The target is the large ribosomal subunit protein eL31 of Aeropyrum pernix: MPSEGTWVYVVNLRRVYWGRRTRRAIRAVRMVREFVRRHTKADEVVIDNELNNYIWSRSREKPPARVKIIVSIREEEPEEGGERIRKAVVRLAGRKLRPGRYKG

The starting binder is an antibody Fv: VH: QVQLQQSGPRLVRPSQTLSLTCAISGDSVSSDYAAWSWIRQSPSRGLEWLGRTYYRSDWYNDYAVSVKSRITVNPDTSRNQFTLQLNSVTPEDTALYYCARHDYDSEGYYFDYWGQGTLVTVSS VL: QSALTQPASVSGSPGQSITISCTGTSSDVGGWNYVSWYQQHPDKAPKVLLYEVSNRPSGVSSRFSGSKSGNTASLTISGLQAEDQADYHCSSYTSDSTYVFGGGTKLTVL

Co-folded model of the target and the binder:
């Protein structure tokens, strides 16, 4: 498992519209978290307030159909000295960024 | 290209409200991937981020814990500016106040444009 | 006081390399890859040197480099020049979606 680094993804959120309307934004945030966990093997995923606010911006029933995210991955030593933790921090990506890996 | 031009009062008495304005040219205060911050600087505390306003299909704010109970940052889309209100000021609020832009659409997460600064003195 | 700890001053001679430290906590410097460094000359607003720990914006000299280990970020200036004499500030994003700054470091070029 080599790397810390930065990645840009586009996450398709359309599936949340298949379920209950009142839970769509909650499920959209969960989809983002699960997407990041799968693609980066992160142990912990932190969703930035700005990204969360974007997903909720119209209502809990109308999350955006897609969201571009920027994901920063780093490994941490836990305080009690256990195995290193792979932590992902997820923010809203700029419109001009292409999906892929970025140095950082 | 982007410029931030500050105005506002210079001398404020304790317990009053500080009000500052930052006018934007070369960008829009409602730009989807920008955020608009107030940052102050004093000899005793150095630089201190106070708060921001930003538009992401609606308006949002984030504020520093130290001032959260007293601060409001508002956009003014008709004048393409944003304001700082800081209530119940004390001499500890004496500082040089900057407005600054943070833009996701450019290279990354940093304050890329700063206003010229407004010196604010709180004194009886 | 400031949320991030920097030395109050550092000095070096032209041509030398110097390093300025910035120490925070696991909820800011240690927890995020969003450490930035700003240069400030007298009576001027700060200007960005580095963002996301080690990236340089267009137009910033490659003499400026950055790194991070644990809760401490470092700015290194190589090939020190007279115009590098300034104040240097670090900043970090926090887990509360805010920003914090260090207390600043005055660099004197001897």
């Amino acid at each position: 498992m080599p790397s810390e680094g930065t990645w840009v993804y586009v996450v398709n959120l359309r599936r949340v519209y298949w379920g209950r309307r009142t839970r769509r934004a909650i499920r959209a945030v969960r989809m983002v978290r699960e997407f990041v966990r799968r693609h980066t093997k992160a142990d912990e995923v932190v969703i930035d307030n700005e990204l969360n606010n974007y997903i909720w911006s119209r209502s809990r029933e109308k999350p955006p159909a897609r969201v571009k995210i920027i994901v920063s991955i780093r490994e941490e030593e836990p305080e009690e000295g256990g195995e290193r933790i792979r932590k992902a921090v997820v923010r809203l990506a700029g419109r001009k960024l292409r999906p892929g890996r970025y140095k950082g | 290209q982007v410029q931030l031009q500050q105005s506002g009062p210079r001398l404020v008495r304790p317990s009053q409200t500080l009000s500052l304005t930052c006018a934007i040219s070369g960008d829009s205060v409602s730009s989807d991937y920008a955020a608009w911050s107030w940052i102050r600087q004093s000899p005793s505390r150095g630089l201190e981020w106070l708060g921001r306003t930003y538009y992401r299909s609606d308006w949002y704010n984030d504020y520093a814990v130290s001032v959260k109970s007293r601060i409001t940052v508002n956009p003014d889309t008709s004048r393409n500016q944003f304001t700082l209100q800081l209530n119940s000021v004390t001499p500890e609020d004496t500082a040089l106040y900057y407005c600054a832009r943070h833009d996701y659409d450019s290279e990354g997460y940093y304050f890329d444009y700063w206003g010229q600064g407004t010196l604010v003195t709180v004194s009886s | 006081q400031s949320a991030l700890t920097q030395p109050a001053s550092v000095s070096g001679s032209p041509g030398q390399s110097i390093t300025i430290s910035c120490t925070g906590t696991s909820s800011d410097v240690g927890g995020w890859n969003y450490v930035s460094w700003y240069q400030q000359h007298p009576d001027k607003a700060p200007k960005v040197l580095l963002y996301e720990v080690s990236n340089r914006p267009s137009g910033v000299s490659s003499r400026f480099s950055g790194s991070k280990s644990g809760n401490t970020a470092s700015l290194t200036i190589s090939g020190l020049q007279a115009e590098d004499q300034a104040d240097y500030h670090c900043s970090s994003y926090t887990s509360d979606s805010t920003y914090v700054f260090g207390g600043g470091t005055k660099l004197t070029v001897l």

The site spans a helix (target Asn49 to Ser57), a surface of strands (including Thr6, Val46, Ile70, Arg74, Val89, Arg91 and Tyr102) and a loop (Ala93 to Leu97). Numbering runs sequentially along each chain and follows no antibody scheme. Every structure and binding outcome here is computed, with nothing measured. Each variant is compared with its parent, the best design so far. The first parent is the starting Fv, which has no reliable placement on the target.

The first variant combines heavy-chain Asp32→Asn, Tyr33→Ser and Gly108→Ser, and predicted binding is unchanged. Removing a charge and a ring from CDR-H1 while adding a hydroxyl to CDR-H3 leaves the placement uncertain, and the edits are dropped.

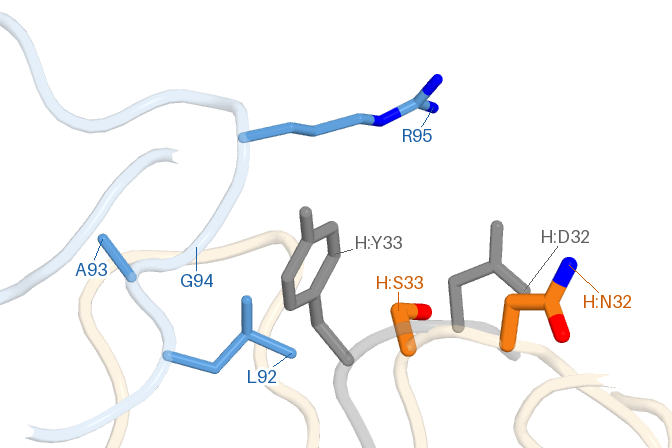
Heavy-chain Tyr33→Ser and Asp32→Asn near target Leu92 to Arg95, with old side chains in gray, new ones in orange and target residues in blue. These views use one predicted model apiece and draw its polar contacts as dashes; the text counts only contacts that most of the models share.

Heavy-chain Asp32→Asn and Tyr33→Ser with light-chain Gly31→Asp are predicted to be neutral. The new carboxylate in CDR-L1 could in principle pair with a basic target residue, but no dependable complex emerges.

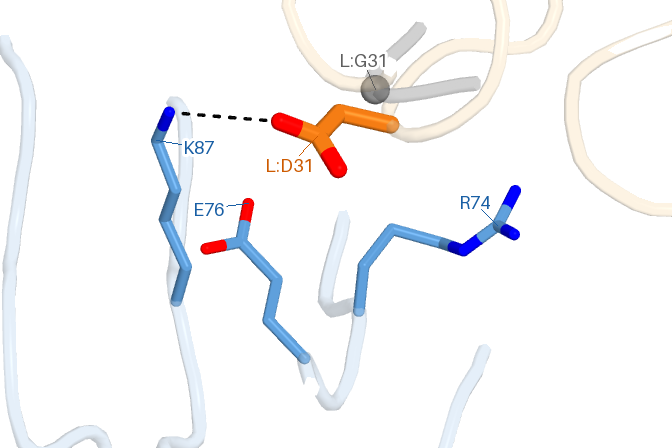
Light-chain Gly31→Asp near target Arg74, Glu76 and Lys87, with the old binder laid onto the new pose.

Heavy-chain Tyr33→Gln and Tyr109→Gln with light-chain Gly31→Tyr come out level with the parent in the prediction. Exchanging heavy-chain rings for amides and adding a ring to CDR-L1 gives no trustworthy contacts to interpret.

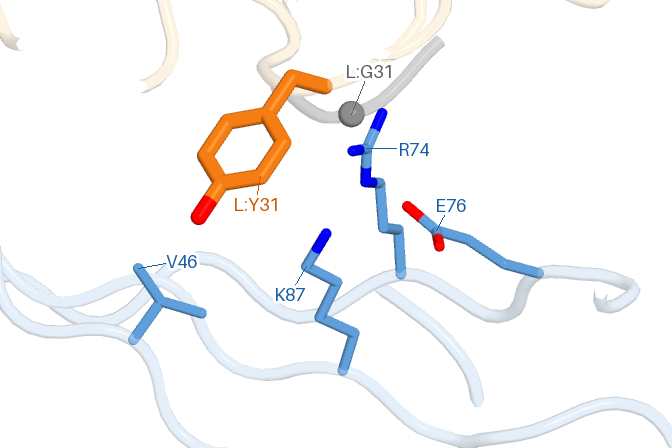
Light-chain Gly31→Tyr near target Val46, Arg74, Glu76 and Lys87.

When heavy-chain Asp32→Asn and Tyr33→Ser accompany light-chain Ser95→Trp, predicted binding stays equally poor. A large aromatic in CDR-L3 does not settle the Fv in this combination, and the starting design remains the parent.

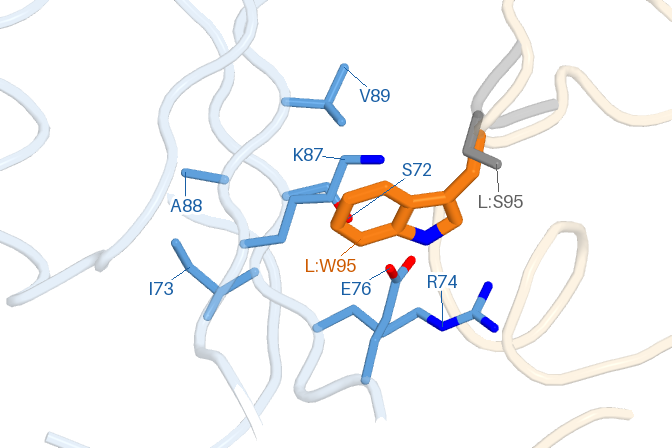
Light-chain Ser95→Trp near target Arg74, Glu76, Lys87 and Val89, with the old binder laid onto the new pose.

Heavy-chain Tyr33→Ser and Glu107→Phe with light-chain Ser95→Tyr give a variant predicted to bind far better. The Fv now adopts a defined position. Heavy-chain Phe107, in CDR-H3, rests against target Thr6, Val8, Ile70, Leu97 and Tyr102, a largely nonpolar patch that plausibly suits a ring better than a carboxylate. Light-chain Tyr95 lies against target Val46, Lys87 and Val89 and hydrogen-bonds to Glu76, while heavy-chain Ser33 makes no lasting contact. The new aromatics look like anchors, although no edit can be credited separately. This variant becomes the parent.

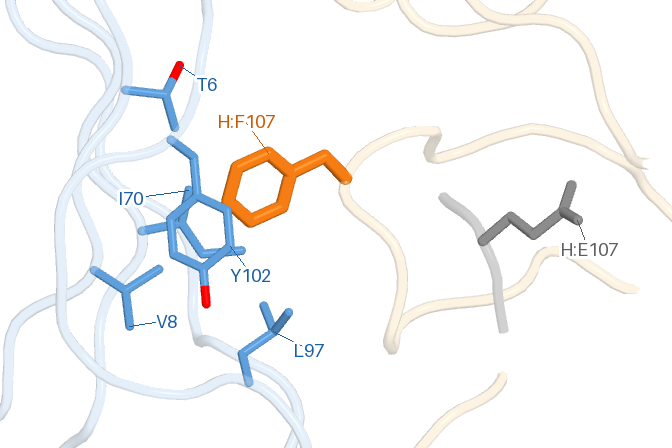
Heavy-chain Glu107→Phe among target Thr6, Val8, Ile70, Leu97 and Tyr102, with the old binder laid onto the new pose.

Light-chain Asn33→Asp is computed to be slightly unfavorable. This CDR-L1 residue trades a hydrogen bond to the backbone of target Gly104 for a salt bridge with Arg74. Elsewhere, heavy-chain Asp32 and Arg56 gain contact with target Arg95 and Glu50, respectively. The salt bridge may not repay the lost bond and the cost of desolvating a charge, and the parent is kept.

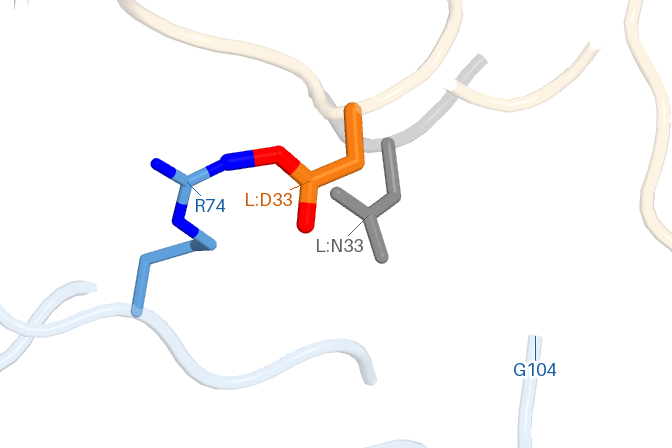
Light-chain Asn33→Asp beside target Arg74 and Gly104.

Heavy-chain Ser106→Tyr leaves predicted binding about the same. The serine has no persistent partner, whereas the tyrosine forms a backbone hydrogen bond to target Arg91, and heavy-chain Asp105 gains a salt bridge with target Lys96. A backbone bond needs no ring, which may be why the larger side chain adds little. The edit is not retained.

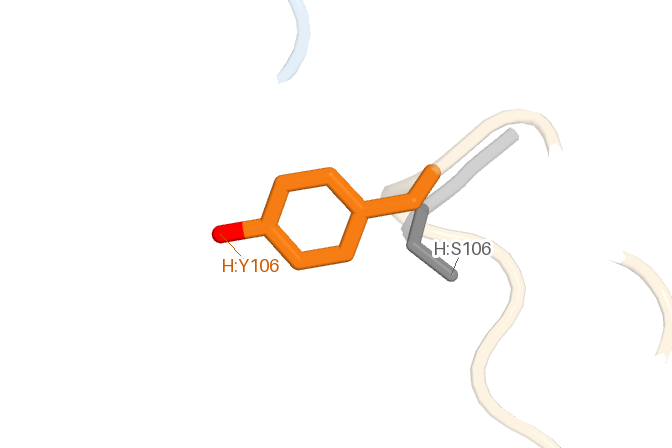
Heavy-chain Ser106→Tyr, with no target residue close enough to be drawn.

Light-chain Ser36→His is predicted to be deleterious. The serine, at the end of CDR-L1, makes no stable target contact, yet with histidine the Fv can no longer be placed reliably. The bulkier ring may disturb the packing that supports the binding loops, and the edit is discarded.

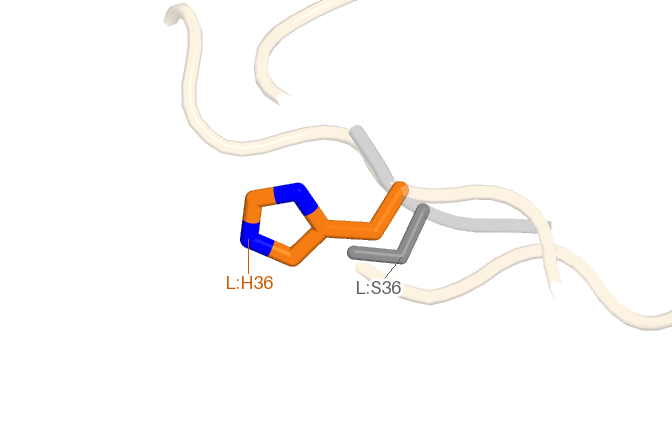
Light-chain Ser36→His, with no target residue close enough to be drawn.

Heavy-chain Ser106→Glu with light-chain Asn33→Asp, Ser36→Thr and Tyr99→Trp comes out slightly ahead in the prediction. Heavy-chain Glu106 only grazes target Arg91, and light-chain Asp33 gives up the bond to target Gly104 for a marginal contact with Arg74. Light-chain Thr36 and Trp99, like their predecessors, have no consistent target partner. The clearest gain is indirect, a hydrogen bond between the backbones of heavy-chain Tyr104 and target Gly94. The edited residues' own contacts do not explain the small advance, but all four edits pass into the new parent.

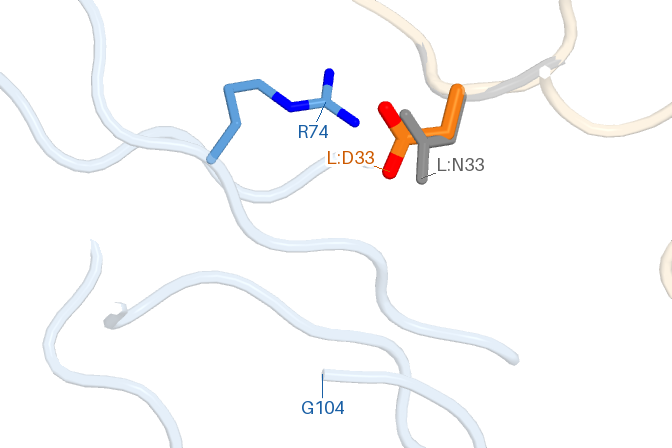
Light-chain Asn33→Asp with target Arg74 and Gly104.

With heavy-chain Phe107→Asp and light-chain Trp32→Met and Asp96→Leu, predicted binding is reduced. In the parent, heavy-chain Phe107 covers the patch around target Ile70 and Tyr102, light-chain Trp32 lies on target Val89, and light-chain Asp96 brushes target Asn49. The variant loses its defined placement and is set aside. Putting a carboxylate back at the nonpolar patch is a likely cause, though the light-chain edits may contribute.

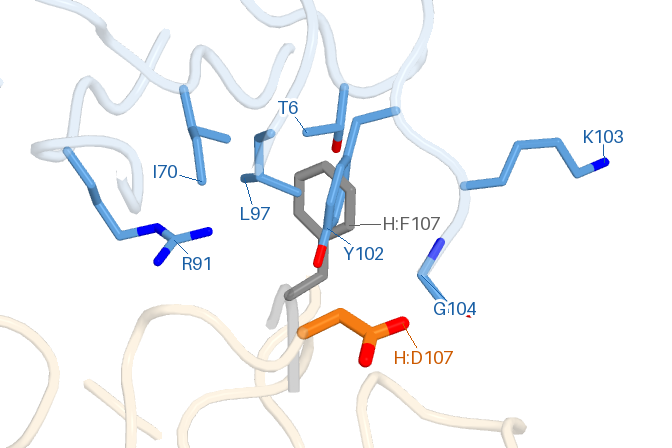
Heavy-chain Phe107→Asp near target Thr6, Ile70, Arg91, Leu97 and Tyr102.

Heavy-chain Arg101→Lys and Glu106→Ser with light-chain Tyr95→Trp fall slightly behind in the prediction. Heavy-chain position 101 has no regular target contact with either residue, and position 106 loses only its faint touch on target Arg91. Light-chain Trp95 keeps target Val46 and Val89 but loses the packing against Lys87 and the hydrogen bond to Glu76. Tyrosine may better match this mix of nonpolar and charged neighbors, and the parent stands.

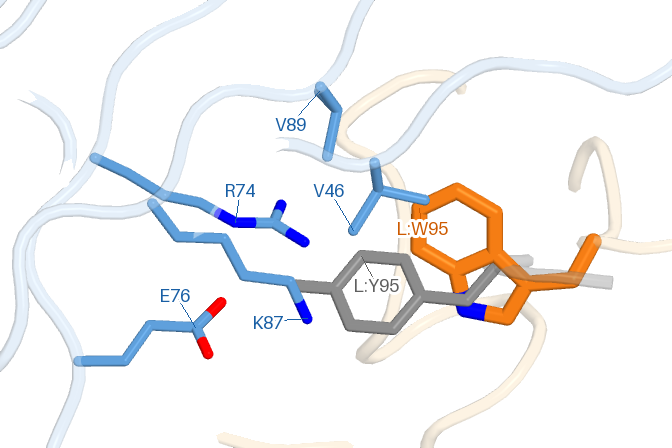
Light-chain Tyr95→Trp near target Val46, Glu76, Lys87 and Val89.

A variant carrying heavy-chain Asp58→Lys, Glu106→Ser and Phe107→Tyr with light-chain Glu52→Tyr and Asp96→Ser is predicted to bind better. In CDR-L2, light-chain Glu52 scarcely reaches target Lys103, whereas Tyr52 packs against target Lys103 and Thr6 and hydrogen-bonds to Thr6 and Ser72. Nearby, light-chain Ser54 gains a hydrogen bond to target Lys103. In CDR-H2, heavy-chain Lys58 sits more closely on target Ser57, and heavy-chain Arg56 meets target Tyr54. Heavy-chain Ser106 and light-chain Ser96 remain peripheral.

There are losses too. Heavy-chain Tyr107 covers a smaller patch, target Ile70 and Tyr102, heavy-chain Asp62 loses its bond to target Asn49, and light-chain Tyr95 leaves target Lys87. The edits also remove four acidic side chains facing a site rich in arginine and lysine, so simple charge complementarity is an unlikely explanation. Closer packing and new hydrogen bonds are more plausible, and all five edits are carried forward.

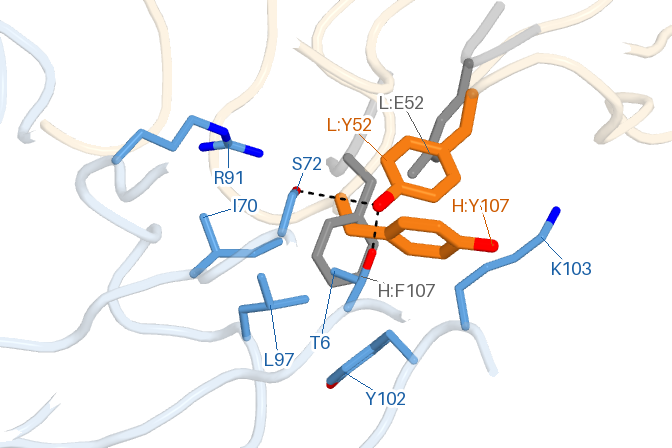
Heavy-chain Phe107→Tyr and light-chain Glu52→Tyr with target Thr6, Ile70, Ser72, Tyr102 and Lys103.

Heavy-chain Tyr107→Phe with light-chain Ser26→Lys is computed to be unfavorable. Light-chain Lys26 turns a glancing contact with target Glu79 into a salt bridge, and light-chain Tyr95 regains target Lys87. Heavy-chain Phe107 keeps target Tyr102 and adds a backbone bond to Arg91, but leaves Ile70. Meanwhile, light-chain Trp32 loses its packing on target Arg91, and light-chain Tyr52 and Ser54 lose their bonds to target Ser72 and Lys103. These losses appear to outweigh a salt bridge at the rim, and neither edit is kept.

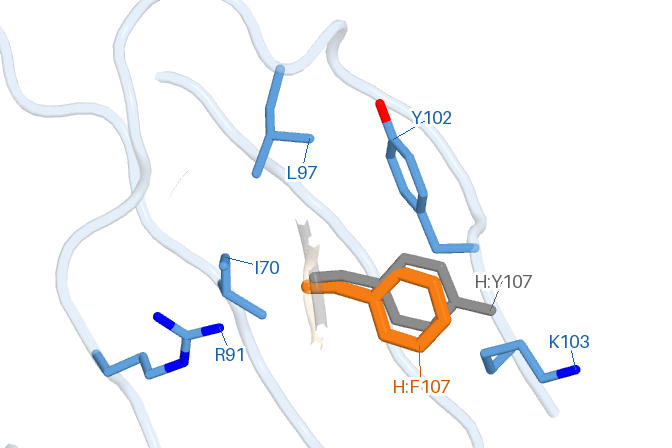
Heavy-chain Tyr107→Phe near target Ile70, Arg91, Leu97, Tyr102 and Lys103.

Light-chain Tyr34→His is predicted to be roughly neutral. Both rings pack against target Arg91 and hydrogen-bond to it, so histidine seems able to fill the same role in CDR-L1. Other contacts shift in both directions: heavy-chain Asp62 regains target Asn49, for example, while light-chain Tyr52 loses target Ser72. The parent keeps its tyrosine.

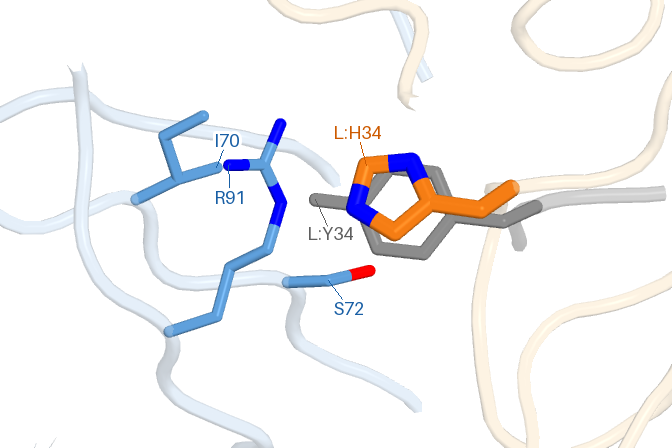
Light-chain Tyr34→His beside target Ile70, Ser72 and Arg91.

After heavy-chain His102→Gln and Tyr107→Phe, predicted binding is essentially unchanged. Neither residue at heavy-chain position 102 engages the target consistently, and Phe107 stays on target Tyr102 while losing Ile70. The hydroxyl seems dispensable in this combination, but the variant does not displace the parent.

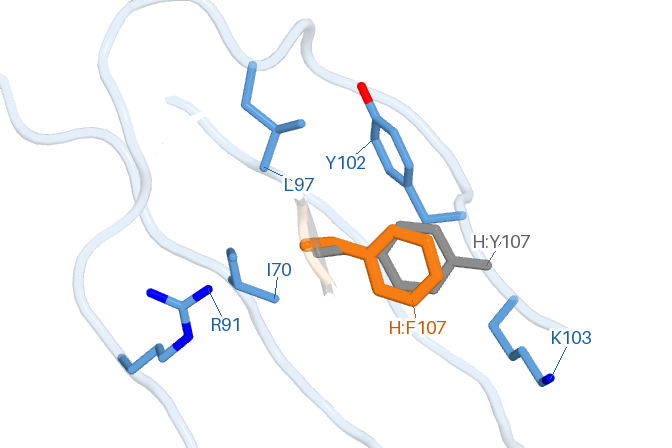
Heavy-chain Tyr107→Phe with target Ile70, Arg91, Leu97 and Tyr102.

Heavy-chain Arg101→Lys and Tyr107→Phe with light-chain Tyr93→Trp come out behind in the prediction. Heavy-chain Lys101, like the arginine, has no lasting target contact, and Phe107 lies against target Thr6, Ile70 and Tyr102 with a backbone bond to Arg91. Light-chain Trp93 preserves the tyrosine's packing and hydrogen bond with target Asp48. These contacts do not account for the decline, and the edits are dropped.

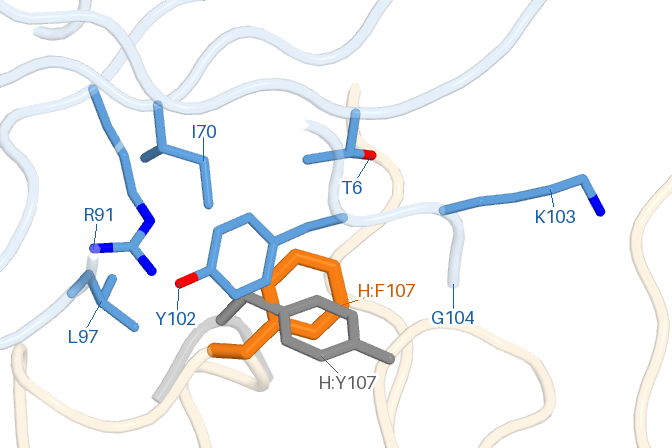
Heavy-chain Tyr107→Phe among target Thr6, Ile70, Arg91 and Tyr102.

With heavy-chain His102→Gln and Tyr109→Trp, predicted binding is improved. Heavy-chain Gln102 again finds no stable target partner. Heavy-chain Trp109 gives up the tyrosine's hydrogen bond to target Glu50 but still lies against Arg91, where the broader indole may offer better packing or a cation–π interaction. The earlier neutral variant containing Gln102 points toward the tryptophan, but neither edit is tested alone. Both are retained.

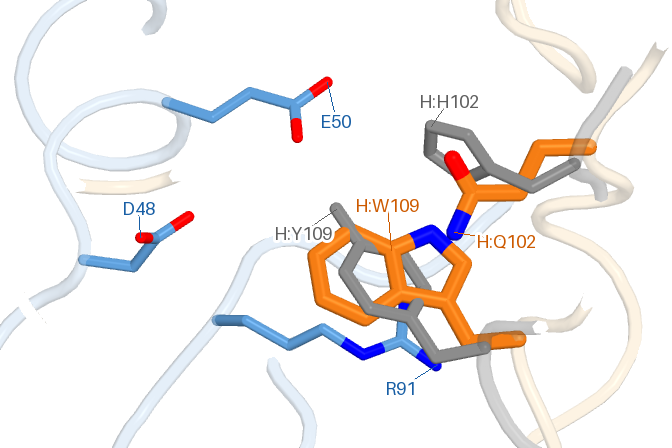
Heavy-chain Tyr109→Trp and His102→Gln near target Asp48, Glu50 and Arg91.

This variant is the best overall and is predicted to bind far better than the starting Fv, although its modelled interface is only moderately confident. It carries heavy-chain Tyr33→Ser, Asp58→Lys, His102→Gln, Glu107→Tyr and Tyr109→Trp, with light-chain Asn33→Asp, Ser36→Thr, Glu52→Tyr, Ser95→Tyr, Asp96→Ser and Tyr99→Trp.

Its sequence is: VH: QVQLQQSGPRLVRPSQTLSLTCAISGDSVSSDSAAWSWIRQSPSRGLEWLGRTYYRSKWYNDYAVSVKSRITVNPDTSRNQFTLQLNSVTPEDTALYYCARQDYDSYGWYFDYWGQGTLVTVSS VL: QSALTQPASVSGSPGQSITISCTGTSSDVGGWDYVTWYQQHPDKAPKVLLYYVSNRPSGVSSRFSGSKSGNTASLTISGLQAEDQADYHCSSYTYSSTWVFGGGTKLTVL

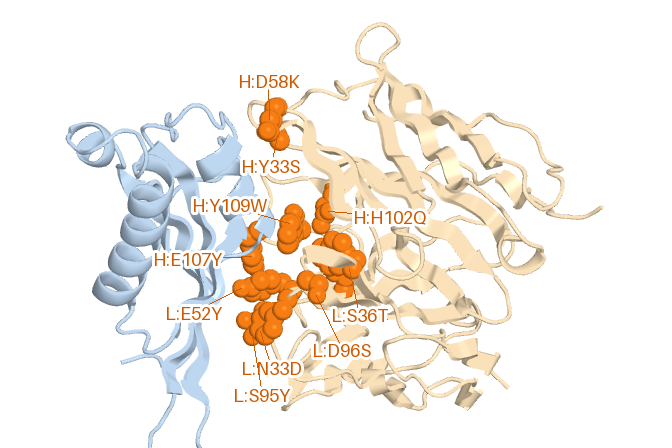
The final complex, with the target in pale blue, the binder in pale orange and side chains that differ from the start as orange spheres.

Against this target, the predictions favor aromatic side chains spread over the strands, especially those that can also form hydrogen bonds. Heavy-chain position 107 suits phenylalanine or tyrosine against target Tyr102. Target Arg91 is surrounded by rings from heavy-chain Trp109 and light-chain Trp32 and Tyr34, with histidine tolerated in place of that tyrosine. Light-chain tyrosines are favored at position 52 for target Thr6, Ser72 and Lys103, at 93 for target Asp48, and at 95 for target Val46 and Lys87. Heavy-chain Tyr54, Arg56, Lys58, Tyr60 and Tyr104 cover the helix, while heavy-chain Asp32 and Asp105 meet the basic loop at target Arg95 and Lys96.

The predictions disfavor a carboxylate at heavy-chain position 107 and histidine at light-chain position 36, where the smaller serine and threonine are accepted. Variants with tryptophan at light-chain position 93 or 95 also fall behind, though both carry heavy-chain Lys101, and most of these preferences likewise rest on grouped edits. A new salt bridge is not enough to improve predicted binding, and it appears a poor trade for existing packing and hydrogen bonds.